Interviewer: The target is proteasome subunit beta, with this sequence: MEANTRSTGRLPAAFLTPGSSSFMDFLGEHQPEMLPGNRQLPPVQGVIEAPHGTTIVAVTFPGGVVLAGDRRATMGNMIAQRDIEKVFPADEYSAVGIAGTAGLAVEMVKLFQLELEHFEKVEGAQLSLEGKANRLSTMIRSNLGMAMQGLAVVPLFAGYDVDRGRGRIFSYDVTGGRSEERHFATTGSGSVFARGAMKKLFRDDLTEEQATTLVVQALYDAADDDSATGGPDVARRIYPIITVITEDGFRRLGEDEAAELAGSVLQARLEQPDGPRAALL

The starting minibinder is: SETFKEKLFKILKDAFPNITKEEIDEVVDEVYNLVKESFGDDVPEKEIDYFLSGVKIYLMMSHIENMIHNQ

Backbone model:
């Protein structure tokens, strides 16, 4: 029986400790029942209706990494939205691919951005790229793990590692387990189709332009076989979100640039509907 | 020279753009009293800024939980 919840009148040491969210540590010590995931919430009633279907892909190239995603949100048999964004900057040198129910993915991205900013504010320095990837893993494993049920995909994380001078890709499982992918990764309902394309198209000496073309080809294949993945929509001018991260930082391709790239892929598909052919040997 | 309450007000308004002024003022007073009860009056401003940054994270996590449970 602890009848006394009296404060100590000073900030806990956790507020001064590197690598932690000081308010969350304060709650863990003083009011653990208020932590996210520990609150007494009513049981979830019925089935949470989540959009499904998504393809997000990433590929490394000598200068960095590309992260790209389709634009479709599907609810049941219907297209719910044609122009959602599934790829977002995390900070100046990293990006995350994520999609889910009615704004949930966006709010999770905002949380991740806040956590990265908070670490920088407390420590006076940014997390390493591995540190950022691990923070995302912790977010997936945290008391907010139920939020993962509202996502259409397990997130992908990609960035330029300024210390190592190369682009890197991290994939996750639903428990928050983290793996690094050497060359490319895919997630979502169309991931197996995109992965098949990437296995044939990947090479170690890709230029930035070739890497961005590769992801459009992979997303096209995913859209071609997965009804829940959106292909390029020329009539509405809706194209994949394509982001490139290099030593110069995060860049999202503009609409005209994405249109030109998608147009080149579409033009080639008029000649070969199934895409580029790989050598048999 | 922004006060604790002014900084907290901004955090809440950014996190909940549809919240009314009356609701914000009520929450600001409650959190202020919690901080005062927990830390007393003599907390350096830098540590207050760290605390408020953590409040933003807590509010976002709580919001996400509510979205899942309340739809």
């Amino acid at each position: 029986m602890e009848a006394n919840t009296r404060s100590t009148g000073r900030l806990p040491a956790a507020f001064l400790t590197p690598g932690s969210s000081s308010f969350m540590d304060f709650l863990g010590e003083h009011q653990p029942e208020m932590l996210p995931g520990n609150r007494q919430l009513p049981p979830v009633q019925g089935v949470i209706e989540a959009p499904h279907g998504t393809t997000i892909v990433a590929v490394t190239f000598p200068g960095g990494v590309v992260l790209a995603g389709d634009r479709r949100a599907t609810m049941g048999n219907m297209i719910a939205q044609r122009d959602i964004e599934k790829v977002f900057p995390a900070d100046e040198y990293s990006a995350v691919g994520i999609a889910g129910t009615a704004g949930l993915a966006v709010e999770m991205v905002k949380l991740f951005q806040l956590e990265l900013e908070h670490f920088e504010k407390v420590e006076g320095a940014q997390l390493s790229l591995e540190g950022k990837a691990n923070r995302l893993s912790t977010m997936i494993r945290s008391n907010l793990g139920m939020a993962m049920q509202g996502l259409a995909v397990v997130p992908l994380f990609a960035g330029y590692d300024v210390d190592r001078g190369r682009g890197r890709i991290f994939s996750y499982d639903v428990t928050g387990g983290r793996s690094e992918e050497r060359h490319f990764a895919t997630t979502g309902s169309g991931s197996v189709f995109a992965r098949g394309a990437m296995k044939k198209l990947f090479r170690d000496d890709l230029t930035e332009e070739q890497a961005t073309t590769l992801v459009v080809q992979a997303l096209y294949d995913a859209a071609d076989d997965d009804s829940a993945t959106g292909g390029p929509d020329v009539a509405r001018r809706i194209y994949p979100i394509i982001t490139v991260i290099t030593e110069d930082g995060f860049r999202r391709l503009g609409e005209d640039e994405a249109a030109e790239l998608a147009g080149s892929v579409l033009q080639a598909r008029l000649e070969q509907p199934d895409g580029p052919r790989a050598a048999l040997l | 020279s922004e006060t604790f309450k002014e900084k907290l007000f901004k955090i809440l308004k950014d996190a909940f753009p549809n919240i009314t002024k009356e609701e914000i003022d009520e929450v600001v007073d409650e959190v202020y009293n919690l901080v005062k009860e927990s830390f007393g009056d003599d907390v350096p401003e830098k540590e207050i800024d760290y605390f408020l940054s953590g409040v933003k994270i807590y509010l976002m996590m709580s919001h996400i939980e509510n979205m899942i449970h309340n739809q």

Designer: All structures here, and every gain or loss in binding, are computed rather than measured.

Interviewer: The first step is K21→E + Y50→R, in a loop and helix 3 of the binder. Tell me if it compromises binding.

Designer: The start has no reliable pose, so neither old residue has contacts to describe. The replacements strengthen predicted binding, and this variant becomes the reference, the design we build on. Binder E21 makes no steady contact, and R50 sits near the like-charged target R10, so the contacts don't explain the gain.

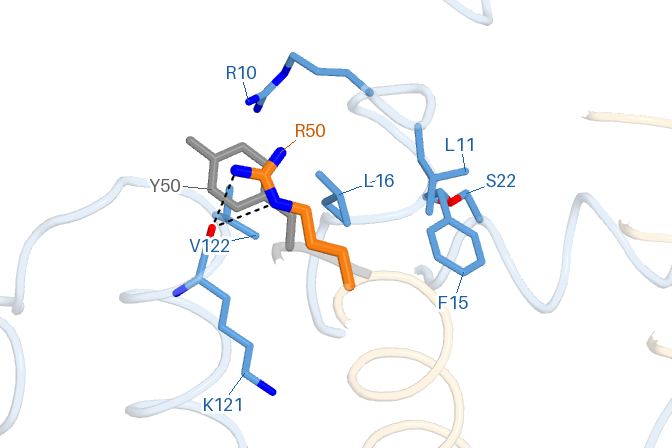
Y50→R, with the old side chain gray, the new one orange, and target residues including R10, F15 and K121 blue. These views use one predicted model apiece and draw its polar contacts as dashes; only those that persist from model to model count as bonds in the text.

Interviewer: In helix 3, M60 rests against target K110 and L111, and M61 against L111. How does M60→L + M61→K stack up against the reference?

Designer: Ahead in predicted binding, so it becomes the reference. L60 keeps its neighbours and adds target E107, while K61 stays on target L111 and forms a salt bridge with E115. Lysine plausibly suits this spot because its stem can pack while its tip pairs with an acid. However, the pose shifts, binder F51 leaves target F15, and neither replacement is tested alone.

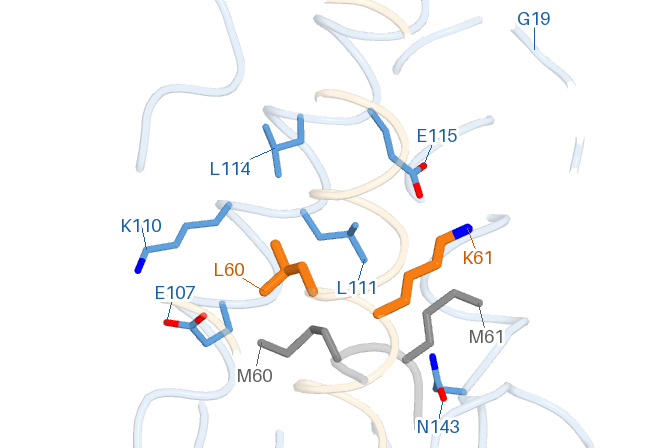
M60→L + M61→K beside target E107, K110, L111 and E115.

Interviewer: L60 lies on target E107, K110 and L111, and binder E65, further along the helix, pairs with target R39. Does L60→F + E65→R leave binding unchanged?

Designer: No, predicted binding falls sharply, and the reference stays. The variant has no dependable pose. Arginine would probably repel target R39, and a rigid ring may fit poorly where methionine and leucine both sat.

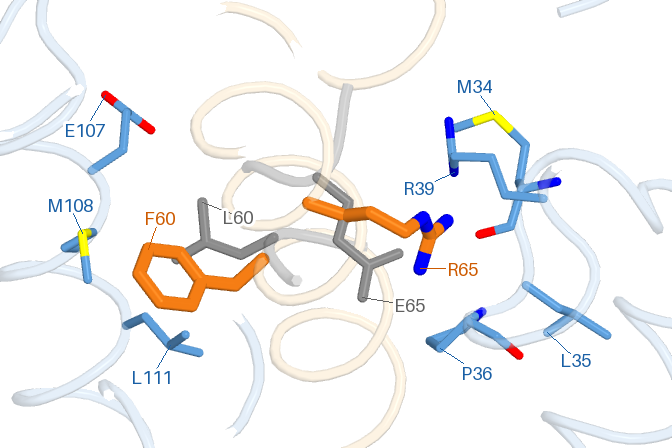
L60→F + E65→R, laid onto the earlier pose, with target R39, E107 and L111.

Interviewer: Also in helix 3, Y58 contacts target M24, L27 and L35, and I64 contacts target E107, M108 and L111. Does Y58→W + I64→L outperform the reference?

Designer: No, it is predicted to underperform, and is dropped. L64 keeps the same partners, but W58 only grazes target F23 and M24. The pose shifts, with binder F51 moving from target F23 to F15. Tryptophan may be too bulky to settle where tyrosine does.

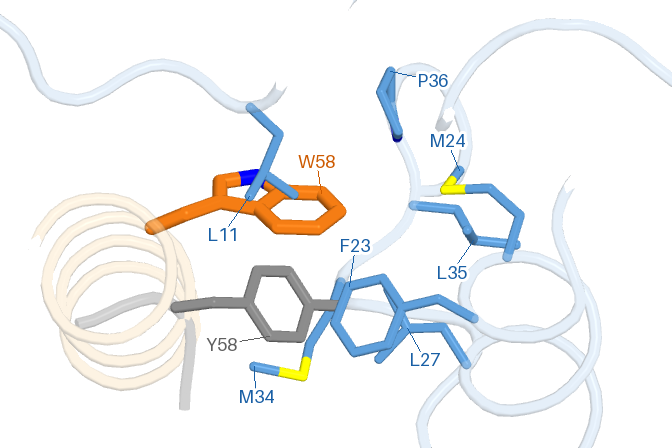
Y58→W among target F23, M24, L27 and L35.

Interviewer: Binder loop residue E23 has no lasting contact. In helix 3, S62 brushes target M34 and R39, and I68 sits on target M146 and A147. With E23→N + S62→V + I68→L, does the binder hold on any differently?

Designer: Yes, it is predicted to hold on better, and all three carry forward. N23 remains free, V62 packs against target R39, and L68 adds target L104. In the shifted pose, binder Y58 meets target P36 and hydrogen-bonds to the M34 backbone, while binder F39 reaches target L11. Fuller nonpolar packing probably helps, though I can't single out one replacement.

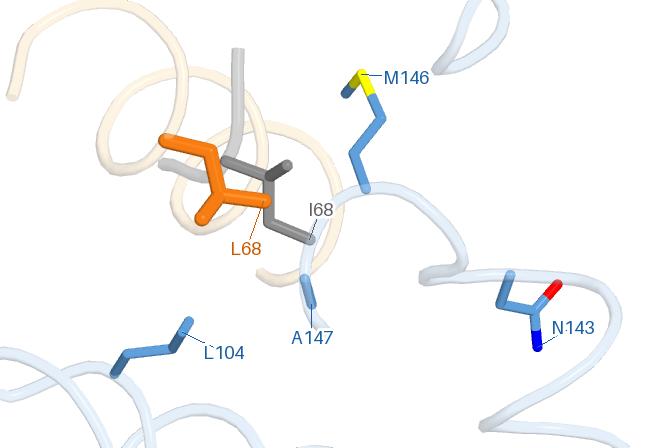
I68→L with target L104, N143, M146 and A147.

Interviewer: In helix 1, K5 touches target F26, and F16 touches target M34. Is K5→P + F16→I worth synthesizing for tighter binding?

Designer: Likely yes: the predicted gain is large, making this the reference. P5 contacts target M1 and F26, I16 only skims target R39, and binder K13 gains a hydrogen bond to target Q31. Proline is often tolerated near a helix's start, and the pair may seat helix 1 better, but these modest contact changes don't fully explain the gain.

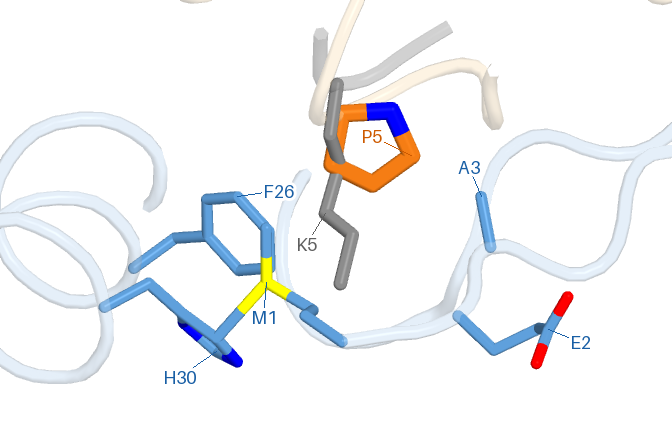
K5→P near target M1, F26 and H30.

Interviewer: E47 in helix 3 bridges to target R10 and touches L16, while the binder's terminal Q71 lies against target L41 and P42. Tell me if E47→A + Q71→M compromises binding.

Designer: No, predicted binding is about the same, and the reference is retained. A47 just brushes target F15, as M71 does target I48 and T101. New packing by binder P5, L8 and V35 may offset the lost contacts.

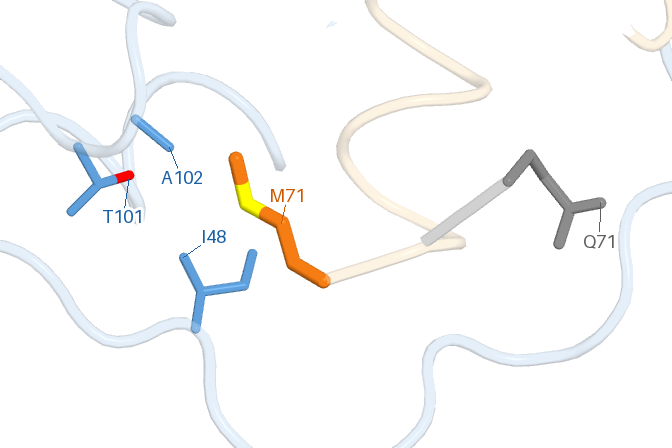
Q71→M, with the old binder laid onto the new pose, beside target I48, T101 and A102.

Interviewer: In helix 3, I57 nestles against target L114, E115 and H118, and L68 now touches target A147. How does I57→P + L68→E compare with the reference?

Designer: Far behind in predicted binding, so it is discarded. No trustworthy pose emerges. Proline in mid-helix probably disrupts the backbone, and glutamate brings charge to a largely nonpolar patch. Either could be responsible.

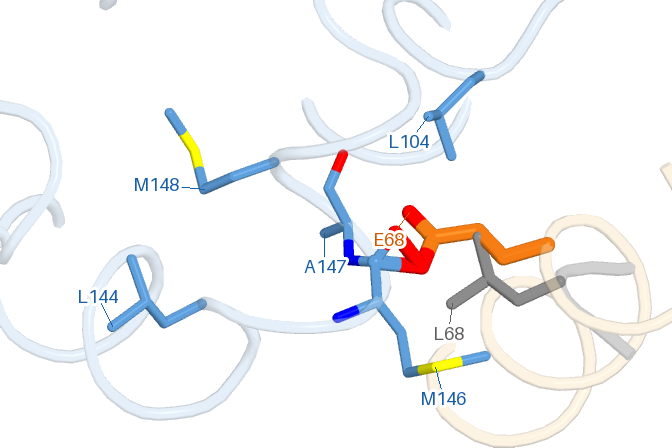
L68→E with target L104, L144, M146 and A147.

Interviewer: Binder loop residue E21 now pairs with target K110, close to the like-charged E107. K61 touches target P36 and L111 and bridges to E115. Does E21→K + K61→M leave binding unchanged?

Designer: No, restoring these starting residues lowers predicted binding greatly, so the reference stands. K21 pairs with target E107 but sits near the positive K110. M61 keeps the packing and adds target M24, yet cannot bridge to E115. Since position 21 merely trades charge partners, I suspect that lost bridge, though this step doesn't isolate it.

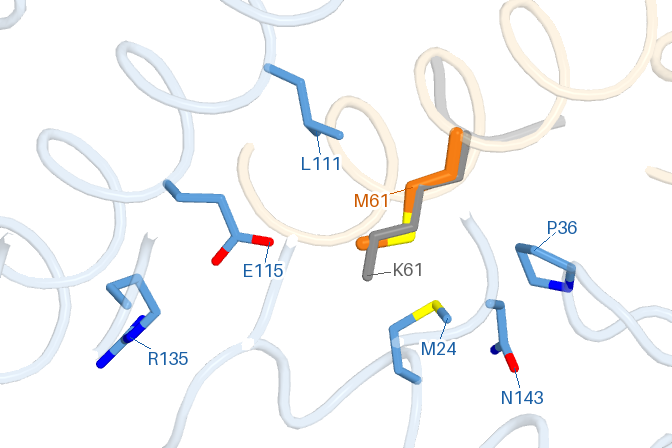
K61→M among target M24, P36, L111 and E115.

Interviewer: E6 in helix 1 has no stable contact, and I57 lies on target L114, E115 and H118. E65 touches target P36 and L41, hydrogen-bonds to the G37 backbone and pairs with R39. Does swapping in E6→V + I57→K + E65→V alter the binder's hold?

Designer: Yes, its predicted hold is much weaker, and none is kept. V6 stays free. K57 touches target L114 and bridges to E115 but loses H118, while V65 retains only target L41. The pose shifts too. Valine cannot reproduce glutamate's polar bonds, which likely contributes.

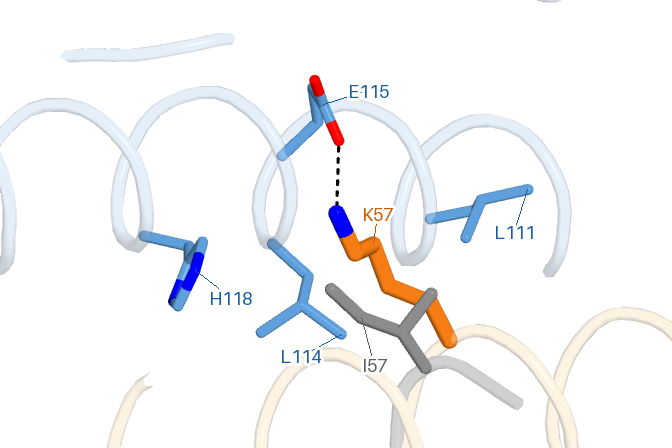
I57→K beside target L111, L114, E115 and H118.

Interviewer: F9 in helix 1 contacts target F26, L27, H30 and Q31, and I57 sits as before. Does F9→W + I57→K outperform the reference?

Designer: No, it is predicted to bind far worse and is set aside. W9 touches only target Q31 and M34. K57 again bridges to target E115, but loses L114 and H118. In both K57 variants, binder E47 and R50 also lose packing. A salt bridge seems a poor substitute for isoleucine's fit, although lysine is never tried alone.

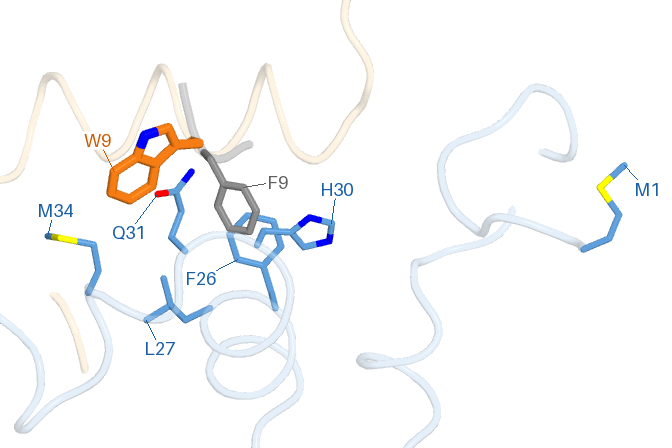
F9→W with target F26, L27, H30, Q31 and M34.

Interviewer: F4 in helix 1 rests on target F15. In helix 3, D49 packs and pairs with target K121, and L68 touches target A147. Is F4→Y + D49→Y + L68→V worth making for tighter binding?

Designer: No, it is expected to bind much worse, so the reference holds. Y4 still meets target F15, and V68 meets target M146 and A147, but Y49 finds no steady partner. Losing the charge pair with target K121 is the most apparent explanation.

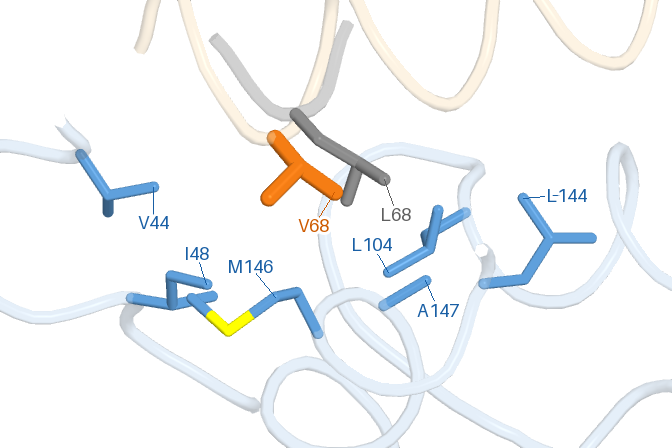
L68→V near target L104, M146 and A147.

Interviewer: In helix 3, R50 lies against target K121 and hydrogen-bonds to its backbone. S53 hydrogen-bonds to target H118, and G54 lightly touches target S21, F23 and H118. Tell me if R50→D + S53→V + G54→F compromises binding.

Designer: Yes, severely in the prediction, and the reference is unchanged. D50 makes only glancing contacts, V53 packs against target L114 and H118 without the hydrogen bond, and F54 contacts target F15, S21, F23 and H118. Meanwhile binder D49 loses target K121, and binder V55 loses target F23. The ring may wedge the helix away, with added packing failing to repay the lost polar bonds.

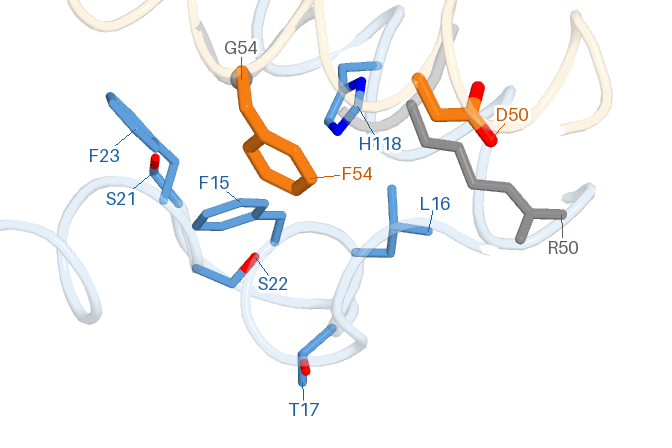
G54→F + R50→D with target F15, L16, S21, F23 and H118.

Interviewer: Binder loop residue V43 touches target G9, and M67 in helix 3 touches target E107. How does V43→Q + M67→Y stack up?

Designer: Behind the reference in predicted binding, so neither is adopted. Q43 contacts target R10 and L11 and hydrogen-bonds to the L11 backbone, while Y67 bonds to the backbone of target A102. Binder V62 loses target R39. The new hydrogen bonds may not cover the cost of shedding water and losing earlier packing.

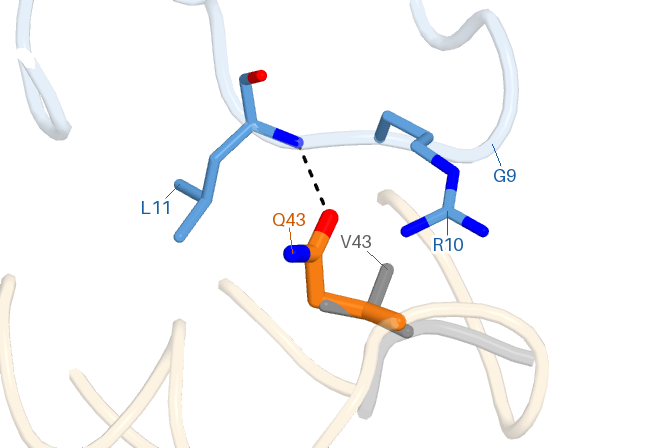
V43→Q beside target G9, R10 and L11.

Interviewer: Which design comes out best overall?

Designer: The one carrying K5→P + F16→I + K21→E + E23→N + Y50→R + M60→L + M61→K + S62→V + I68→L. It has a confidently modelled interface and far better predicted binding than the start. Its sequence is: SETFPEKLFKILKDAIPNITEENIDEVVDEVYNLVKESFGDDVPEKEIDRFLSGVKIYLLKVHIENMLHNQ

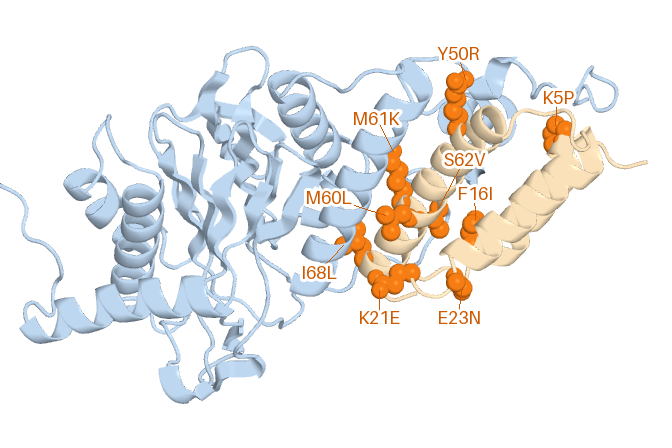
The final complex, with the target pale blue, the binder pale orange, and side chains that differ from the start as orange spheres.

Interviewer: What does this target want from a binder?

Designer: The predictions favor an intact helix 3 carrying most of the interface. Its aliphatic I57, L60 and I64 cover the target helix from E107 to H118, L68 meets target A147, and aromatic Y58 lies against target F23, M24 and L27. Helix 1 adds P5 and F9 around target F26.

They also favor matched polar groups around that packing: acids at binder 49 and 65 for target K121 and R39, lysine at 61 for target E115, and hydrogen bonds from binder R50 and S53 to the target's K121 backbone and H118.

Because the replacements come in groups, individual preferences remain inferences. Still, the predictions argue against larger rings at binder 9 and 58, aromatic bulk at 54 and 60, proline or lysine at 57, an acid at 68, and trading the salt bridges at 49, 61 or 65 for uncharged side chains.